A nanobody meets the F98 face of a PfkB-domain carbohydrate kinase

Let's start with F98, an aromatic residue on a strand of our target, a PfkB-domain carbohydrate kinase from Bacteroidales. Near it on neighbouring strands are V11, D13, Y96 and L88; to one side is a glycine turn, G27 and G28, leading into a helix with S29 and N32. Our binder is a nanobody, and it reaches this site with CDR2 and CDR3. Nothing here was tested at the bench: the structures, the contacts and every effect on binding are a model's predictions.

Here are the two chains, each numbered sequentially from its first residue.

Target: MRRIYTLGETVLDIIFRDNLPVAANPGGSMLNASVTLGRLGAPVYFISEFGNDQVGNMSNKFLCSNGVNTDFCHRYDNGKSAIALAFLDEHQNASYSFYKLYPEKRLNIDIPLITKDDMLMFGSYYGISAEIRDTVLKLLNLAKNQDH

Starting nanobody: EVQLVESGGGLVQPGGSLRLSCAASGRAFSRLSVAWFRQAPGQEREFVAGIYWPRGVKLYADSVRGRFTNSRDNSKNTLYLQMNSLRAEDTAVYYCAASSINSLREVLDLDEYDYWGQGTLVTVSS

In the starting complex, CDR2 lies along the target strand from Q92 to Y96. In CDR3, L104 packs on D13 and A84, R105 forms a salt bridge with E9, and E106 hydrogen-bonds to S29. This is our first parent sequence.

The first design carries Y52N, V57I and L108I. In the parent sequence, Y52 only grazes the target's D13, V57 packs on L88, and L108 lies against Y96 and F98. The triple mutant is a better predicted binder, so it becomes the parent sequence. I57 now reaches I15 as well as L88, I108 keeps both aromatic neighbours, and N52 has no steady contact. The larger isoleucine at 57 probably fills more of the nonpolar surface, though the three mutations were not separated.

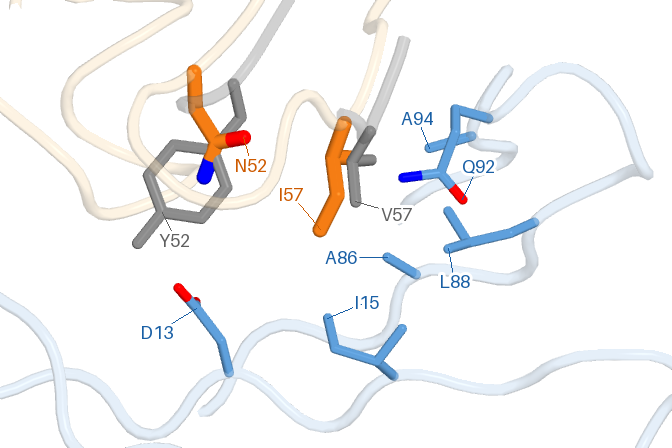
V57I and Y52N near the target's D13, I15, L88 and Q92; old side chains are gray, new ones orange and target residues blue. Only one of the repeated predictions is pictured each time, with dashes for its possible hydrogen bonds; only those that persist from model to model count as bonds in the text.

Next come S103E, L104V and I108L, the last restoring the starting leucine. S103 packs on G27; L104 packs on D13, A84 and F98, and its backbone bonds to D13; I108 sits on Y96 and F98. This design scores far below the parent sequence, which stays. The model finds no dependable bound arrangement, so there are no new contacts to read. One plausible factor is that valine is smaller than leucine and covers less nonpolar surface.

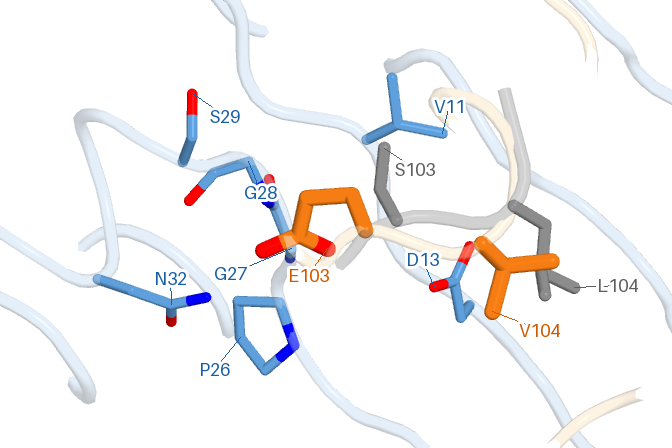
L104V and S103E laid onto the earlier design's pose, with the target's D13, G27, G28 and N32.

Now R105A, E106D and D111F. R105 has its salt bridge with E9 and also packs on F98; E106 hydrogen-bonds to S29, side chain and backbone; D111 packs on Y125. Predicted affinity rises, and this design becomes the parent sequence. A105 rests on V11 and F98, D106 keeps a hydrogen bond to the S29 backbone, and F111 packs on Y125. The salt bridge is gone, yet the complex is predicted to be better. Perhaps an aromatic side chain suits Y125 more than an acid does, but the gain belongs to the trio.

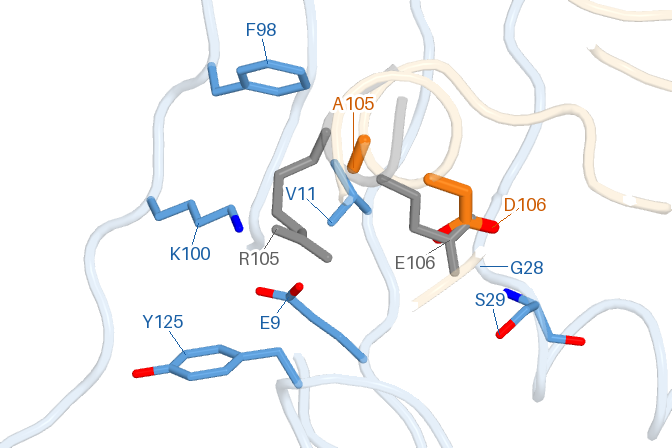
R105A and E106D near the target's E9, V11, S29 and F98.

The following design combines L104E, I108E and F111G. The old residues pack on D13, A84 and F98; on Y96 and F98; and on Y125, respectively. The mutations are predicted to destabilize the complex severely, and the parent sequence is kept. No trustworthy pose emerges. Two new negative charges facing largely nonpolar surface, one of them beside the acidic D13, are a likely problem.

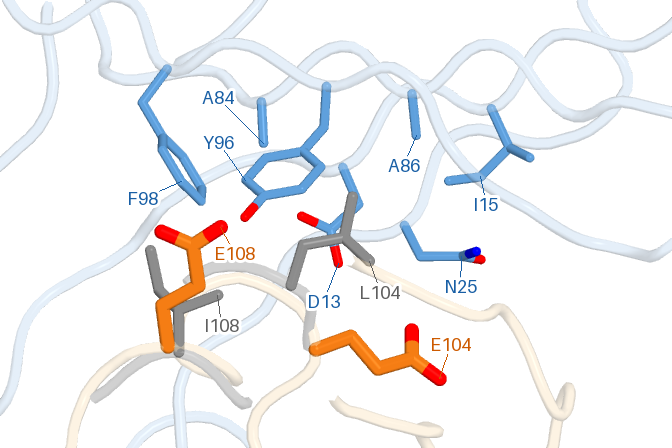
L104E and I108E laid onto the earlier design's pose, with the target's D13, A84, Y96 and F98.

What about R55A, S103Q and L104H? R55 hydrogen-bonds to Q92 through its backbone, S103 packs on G27 and its side chain bonds to the G28 backbone, and L104 holds its place by D13, A84 and F98. Predicted affinity falls sharply, so the parent sequence stands. The binding pose is lost, and with it any view of new contacts. Histidine is more polar than leucine, which may suit the surface around A84 and F98 poorly.

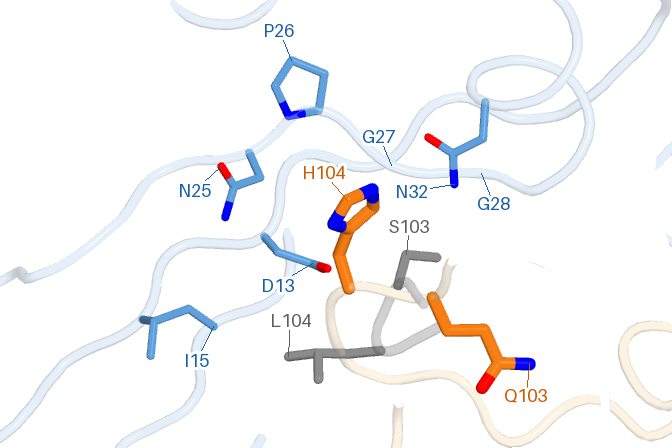
L104H and S103Q laid onto the earlier design's pose, with the target's D13, I15, G27 and G28.

R55E, G56S and L104I make a gentler set. R55 again offers its backbone to Q92, G56 lightly brushes Q92, and L104 packs as before. The design is a poorer predicted binder, and we do not carry it forward. Yet the contacts look healthy: E55 keeps the backbone bond, S56 still brushes Q92, and I104 keeps its bond to D13 while trading A84 for A86 and Y96. The contacts do not explain the drop.

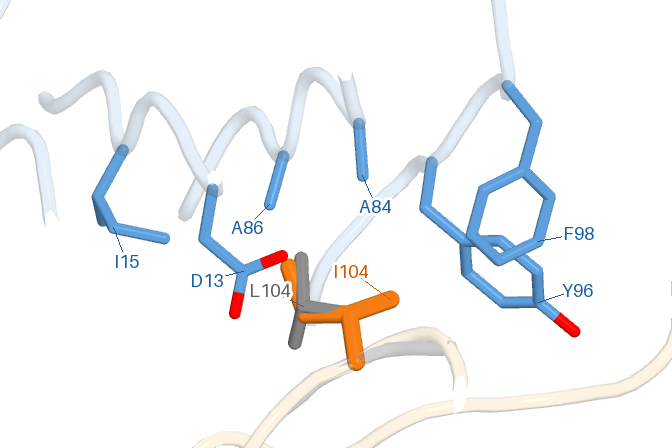
L104I beside the target's D13, A84, Y96 and F98.

R55K, L104N and D109N come next. R55 and L104 have the roles just described, while D109 makes only slight contact with Y125. This design scores far below the parent sequence, which remains in place. The model gives no reliable pose. Asparagine at 104 puts a polar amide where a nonpolar side chain had been, a plausible source of trouble.

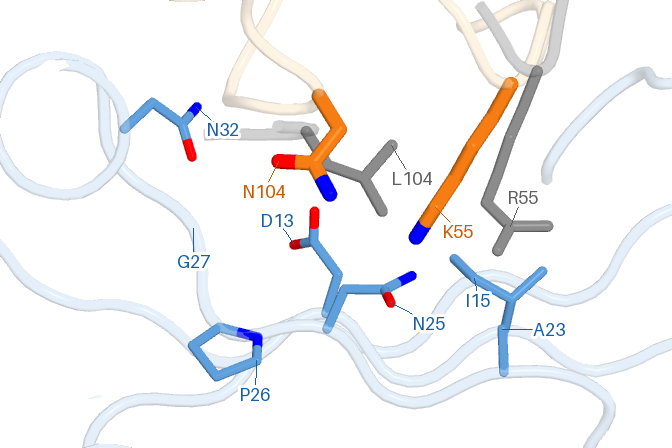
L104N and R55K laid onto the earlier design's pose, with the target's D13, I15, A23 and N25.

Then G56A, I57V and L104I. G56 brushes Q92, I57 packs on I15 and L88, and L104 is in its usual spot. Predicted affinity is lower, a clear step down, and the parent sequence holds. A56 changes little, V57 keeps L88 but loses I15, and I104 adds Y96 to its old contacts. The smaller valine probably covers less of the nonpolar surface, though L104I may contribute too.

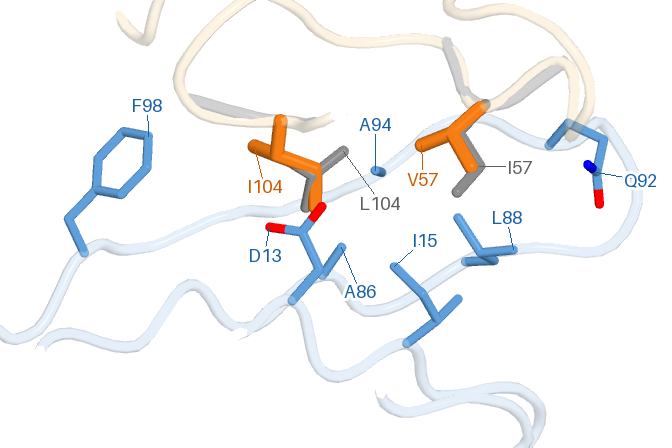
L104I and I57V near the target's D13, I15, L88 and F98.

The next mutations are N102K, S103L and D106S. N102 hydrogen-bonds to N32, S103 to the G28 backbone, and D106 to the S29 backbone. Together they are predicted to destabilize the complex by a wide margin, and the parent sequence is unchanged. No confident contacts replace the old ones. Leucine's side chain cannot form the hydrogen bond that S103 made, which may be part of the cost.

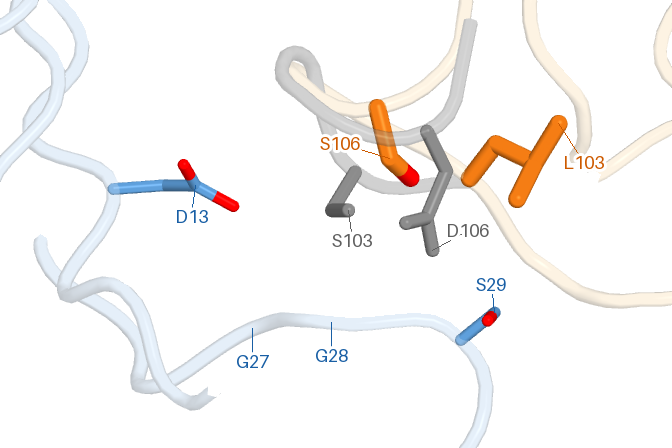
S103L and D106S near the target's D13, G27, G28 and S29.

Consider I101H, D109I and E112S. I101 lightly touches S29, D109 skims Y125, and E112 hydrogen-bonds to S29 while packing on S124. The result is a much poorer predicted binder; the parent sequence stays. Its pose cannot be trusted. Serine is shorter than glutamate and may fail to span the distance to S29 and S124.

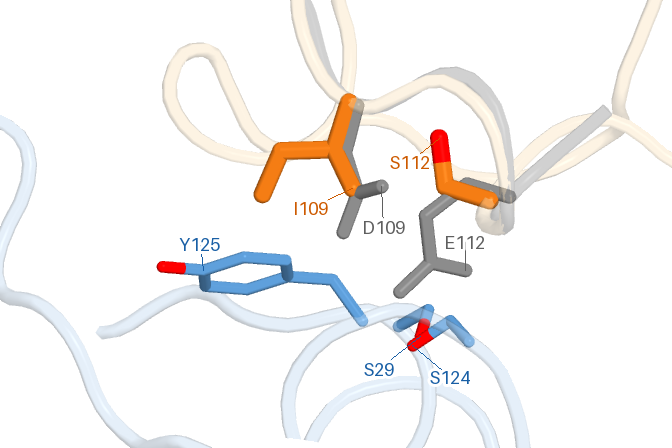
E112S and D109I near the target's S29, S124 and Y125.

K58I, D109R and E112D follow. K58 makes backbone-to-backbone hydrogen bonds with Q92 and A94 and packs on Q92; D109 and E112 are as before. Predicted affinity falls a long way, leaving the parent sequence where it was. The bound arrangement is again uncertain. Aspartate keeps the charge of E112 but is shorter, so reach may matter here, although K58I and D109R cloud the reading.

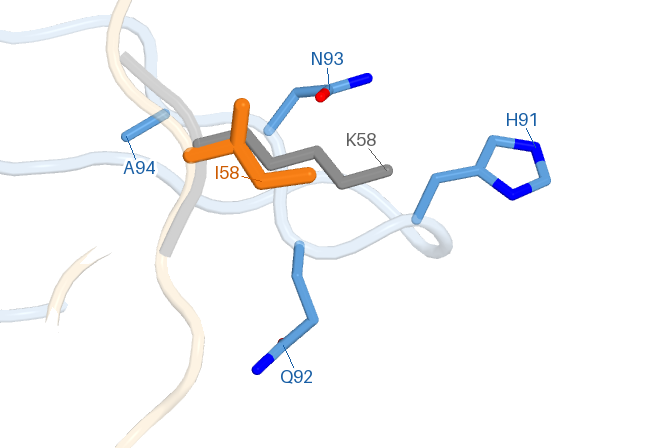
K58I near the target's H91, Q92, N93 and A94.

I57L, D106E and F111I look conservative on paper. I57 packs on I15 and L88, D106 packs on G28 and S29 and bonds to the S29 backbone, and F111 lies on Y125. Even so, the design scores far below the parent sequence and is set aside. L57 keeps both contacts, E106 keeps the backbone bond and adds one to the S29 side chain, and I111 touches Y125 and I128. Elsewhere, S103 loses its bond to G28 and E112 its bond to S29. Those lost hydrogen bonds may account for some of the fall, but no single mutation can be blamed.

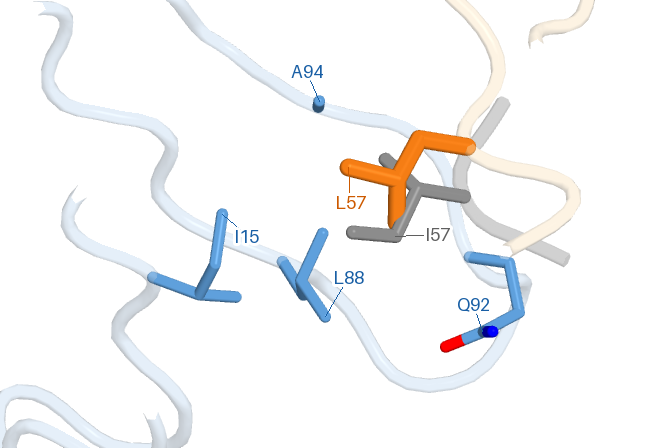
I57L near the target's I15, L88, Q92 and A94.

Now L59Q, D106S and E112H. L59 packs on Y96, while D106 and E112 both hydrogen-bond at S29. The trio is predicted to destabilize the complex strongly, and the parent sequence survives. There is no dependable pose to inspect. Replacing two acids removes two negative charges beside S29, which may weaken the polar contacts there.

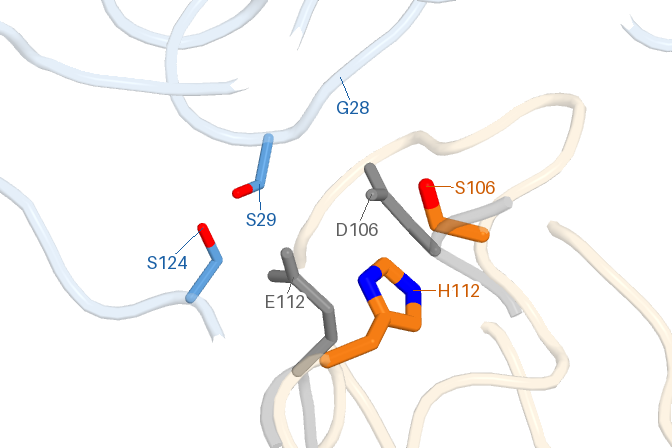
D106S and E112H laid onto the earlier design's pose, with the target's G28, S29 and S124.

L59M, I101E and D106L shift an acid along the loop. L59 packs on Y96, I101 barely meets S29, and D106 bonds to the S29 backbone. Predicted affinity is far lower, so the parent sequence is retained. Here we do see contacts: M59 packs on Y96 and F98, and E101 takes up hydrogen bonds to S29, but L106 now lies on E9 and V11, and L104 loses A84 and F98. Leucine beside the charged E9 is a poor chemical match, a possible part of the penalty.

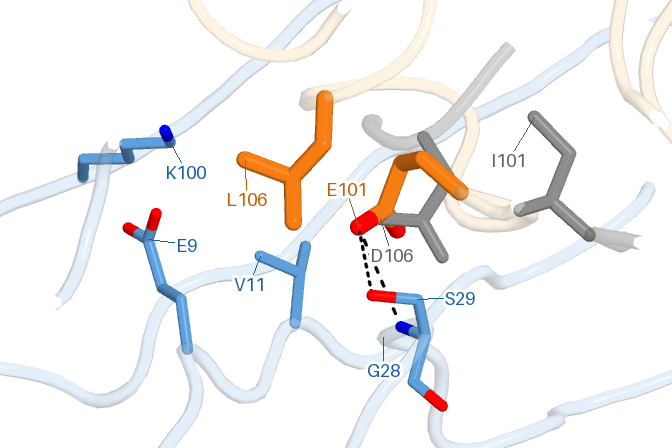
D106L and I101E near the target's E9, V11, G28 and S29.

Staying in CDR2, take G56L, I57V and L59N. G56 grazes Q92, I57 packs on I15 and L88, and L59 packs on Y96. This is a far poorer predicted binder, and the parent sequence stands. The model cannot place it reliably. Valine and asparagine both offer less nonpolar surface than the residues they replace, a reasonable suspicion for the loss.

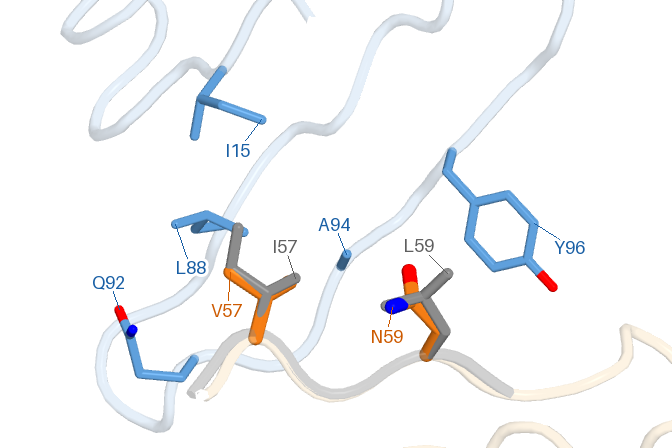
I57V and L59N laid onto the earlier design's pose, with the target's I15, L88, Q92 and Y96.

N102W, I108K and F111M return us to CDR3. N102 hydrogen-bonds to N32, I108 packs on Y96 and F98, and F111 packs on Y125. The design scores well below the parent sequence, which we keep. Its pose is unresolved. A charged lysine in place of isoleucine gives up nonpolar packing, which may hurt.

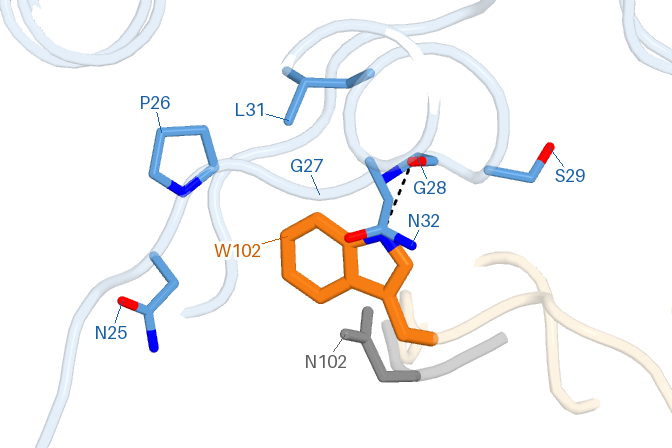
N102W near the target's N25, G27, G28 and N32.

And then I57F, A105E and D109K. I57 packs on I15 and L88, A105 on V11 and F98, and D109 only brushes Y125. Predicted affinity drops steeply, and the parent sequence is not replaced. No reliable contacts appear. E105 would bring a negative charge towards the acidic E9, a likely source of repulsion.

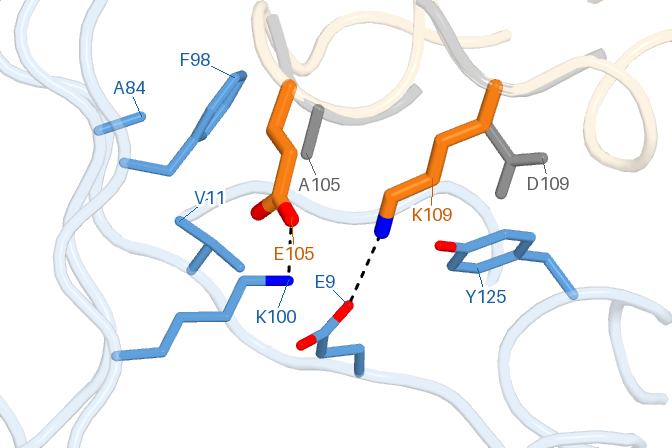
A105E and D109K near the target's E9, V11, F98 and Y125.

So the overall best is the design with R105A, E106D and D111F added to Y52N, V57I and L108I. It is a far better predicted binder than the starting nanobody, with a moderately confident interface. Whether it binds in reality is unknown.

Final nanobody: EVQLVESGGGLVQPGGSLRLSCAASGRAFSRLSVAWFRQAPGQEREFVAGINWPRGIKLYADSVRGRFTNSRDNSKNTLYLQMNSLRAEDTAVYYCAASSINSLADVIDLFEYDYWGQGTLVTVSS

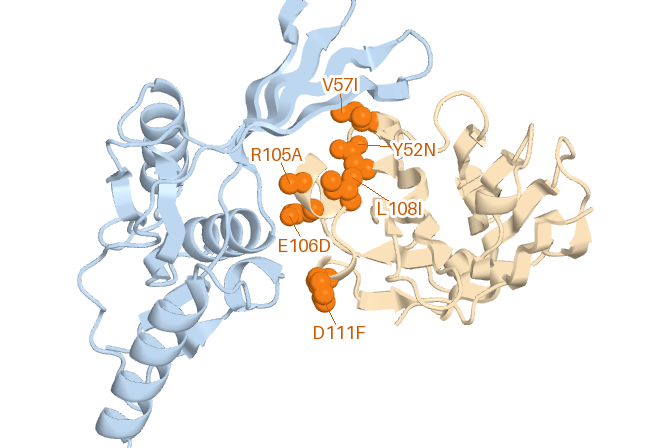
The whole final complex, target pale blue and binder pale orange, with the side chains that differ from the start as orange spheres.

What does this target seem to want? In CDR2, the predictions favor isoleucine at 57, against I15 and L88, and a nonpolar residue at 59, against Y96. The backbone bonds of R55 and K58 run along the strand at Q92 and A94; side-chain needs there remain unclear.

In CDR3, they favor leucine at 104: every design that replaced it fared worse, even when isoleucine kept the bond to D13, though always with other mutations present. Isoleucine at 108 suits Y96 and F98, and charge there looks risky. A small, nonpolar alanine at 105 fits V11 and F98, while F111 suits Y125.

Around the glycine turn, the pattern is polar: N102 for N32, a small serine at 103 for G27 and G28, and acids at 106 and 112 for S29, with aspartate at 106 and glutamate at 112. The main things to avoid are charges against the nonpolar strands and greasy or bulky replacements near the turn. Because the mutations came in groups, treat each of these as a well-supported guess about the model's preferences, not a measured rule.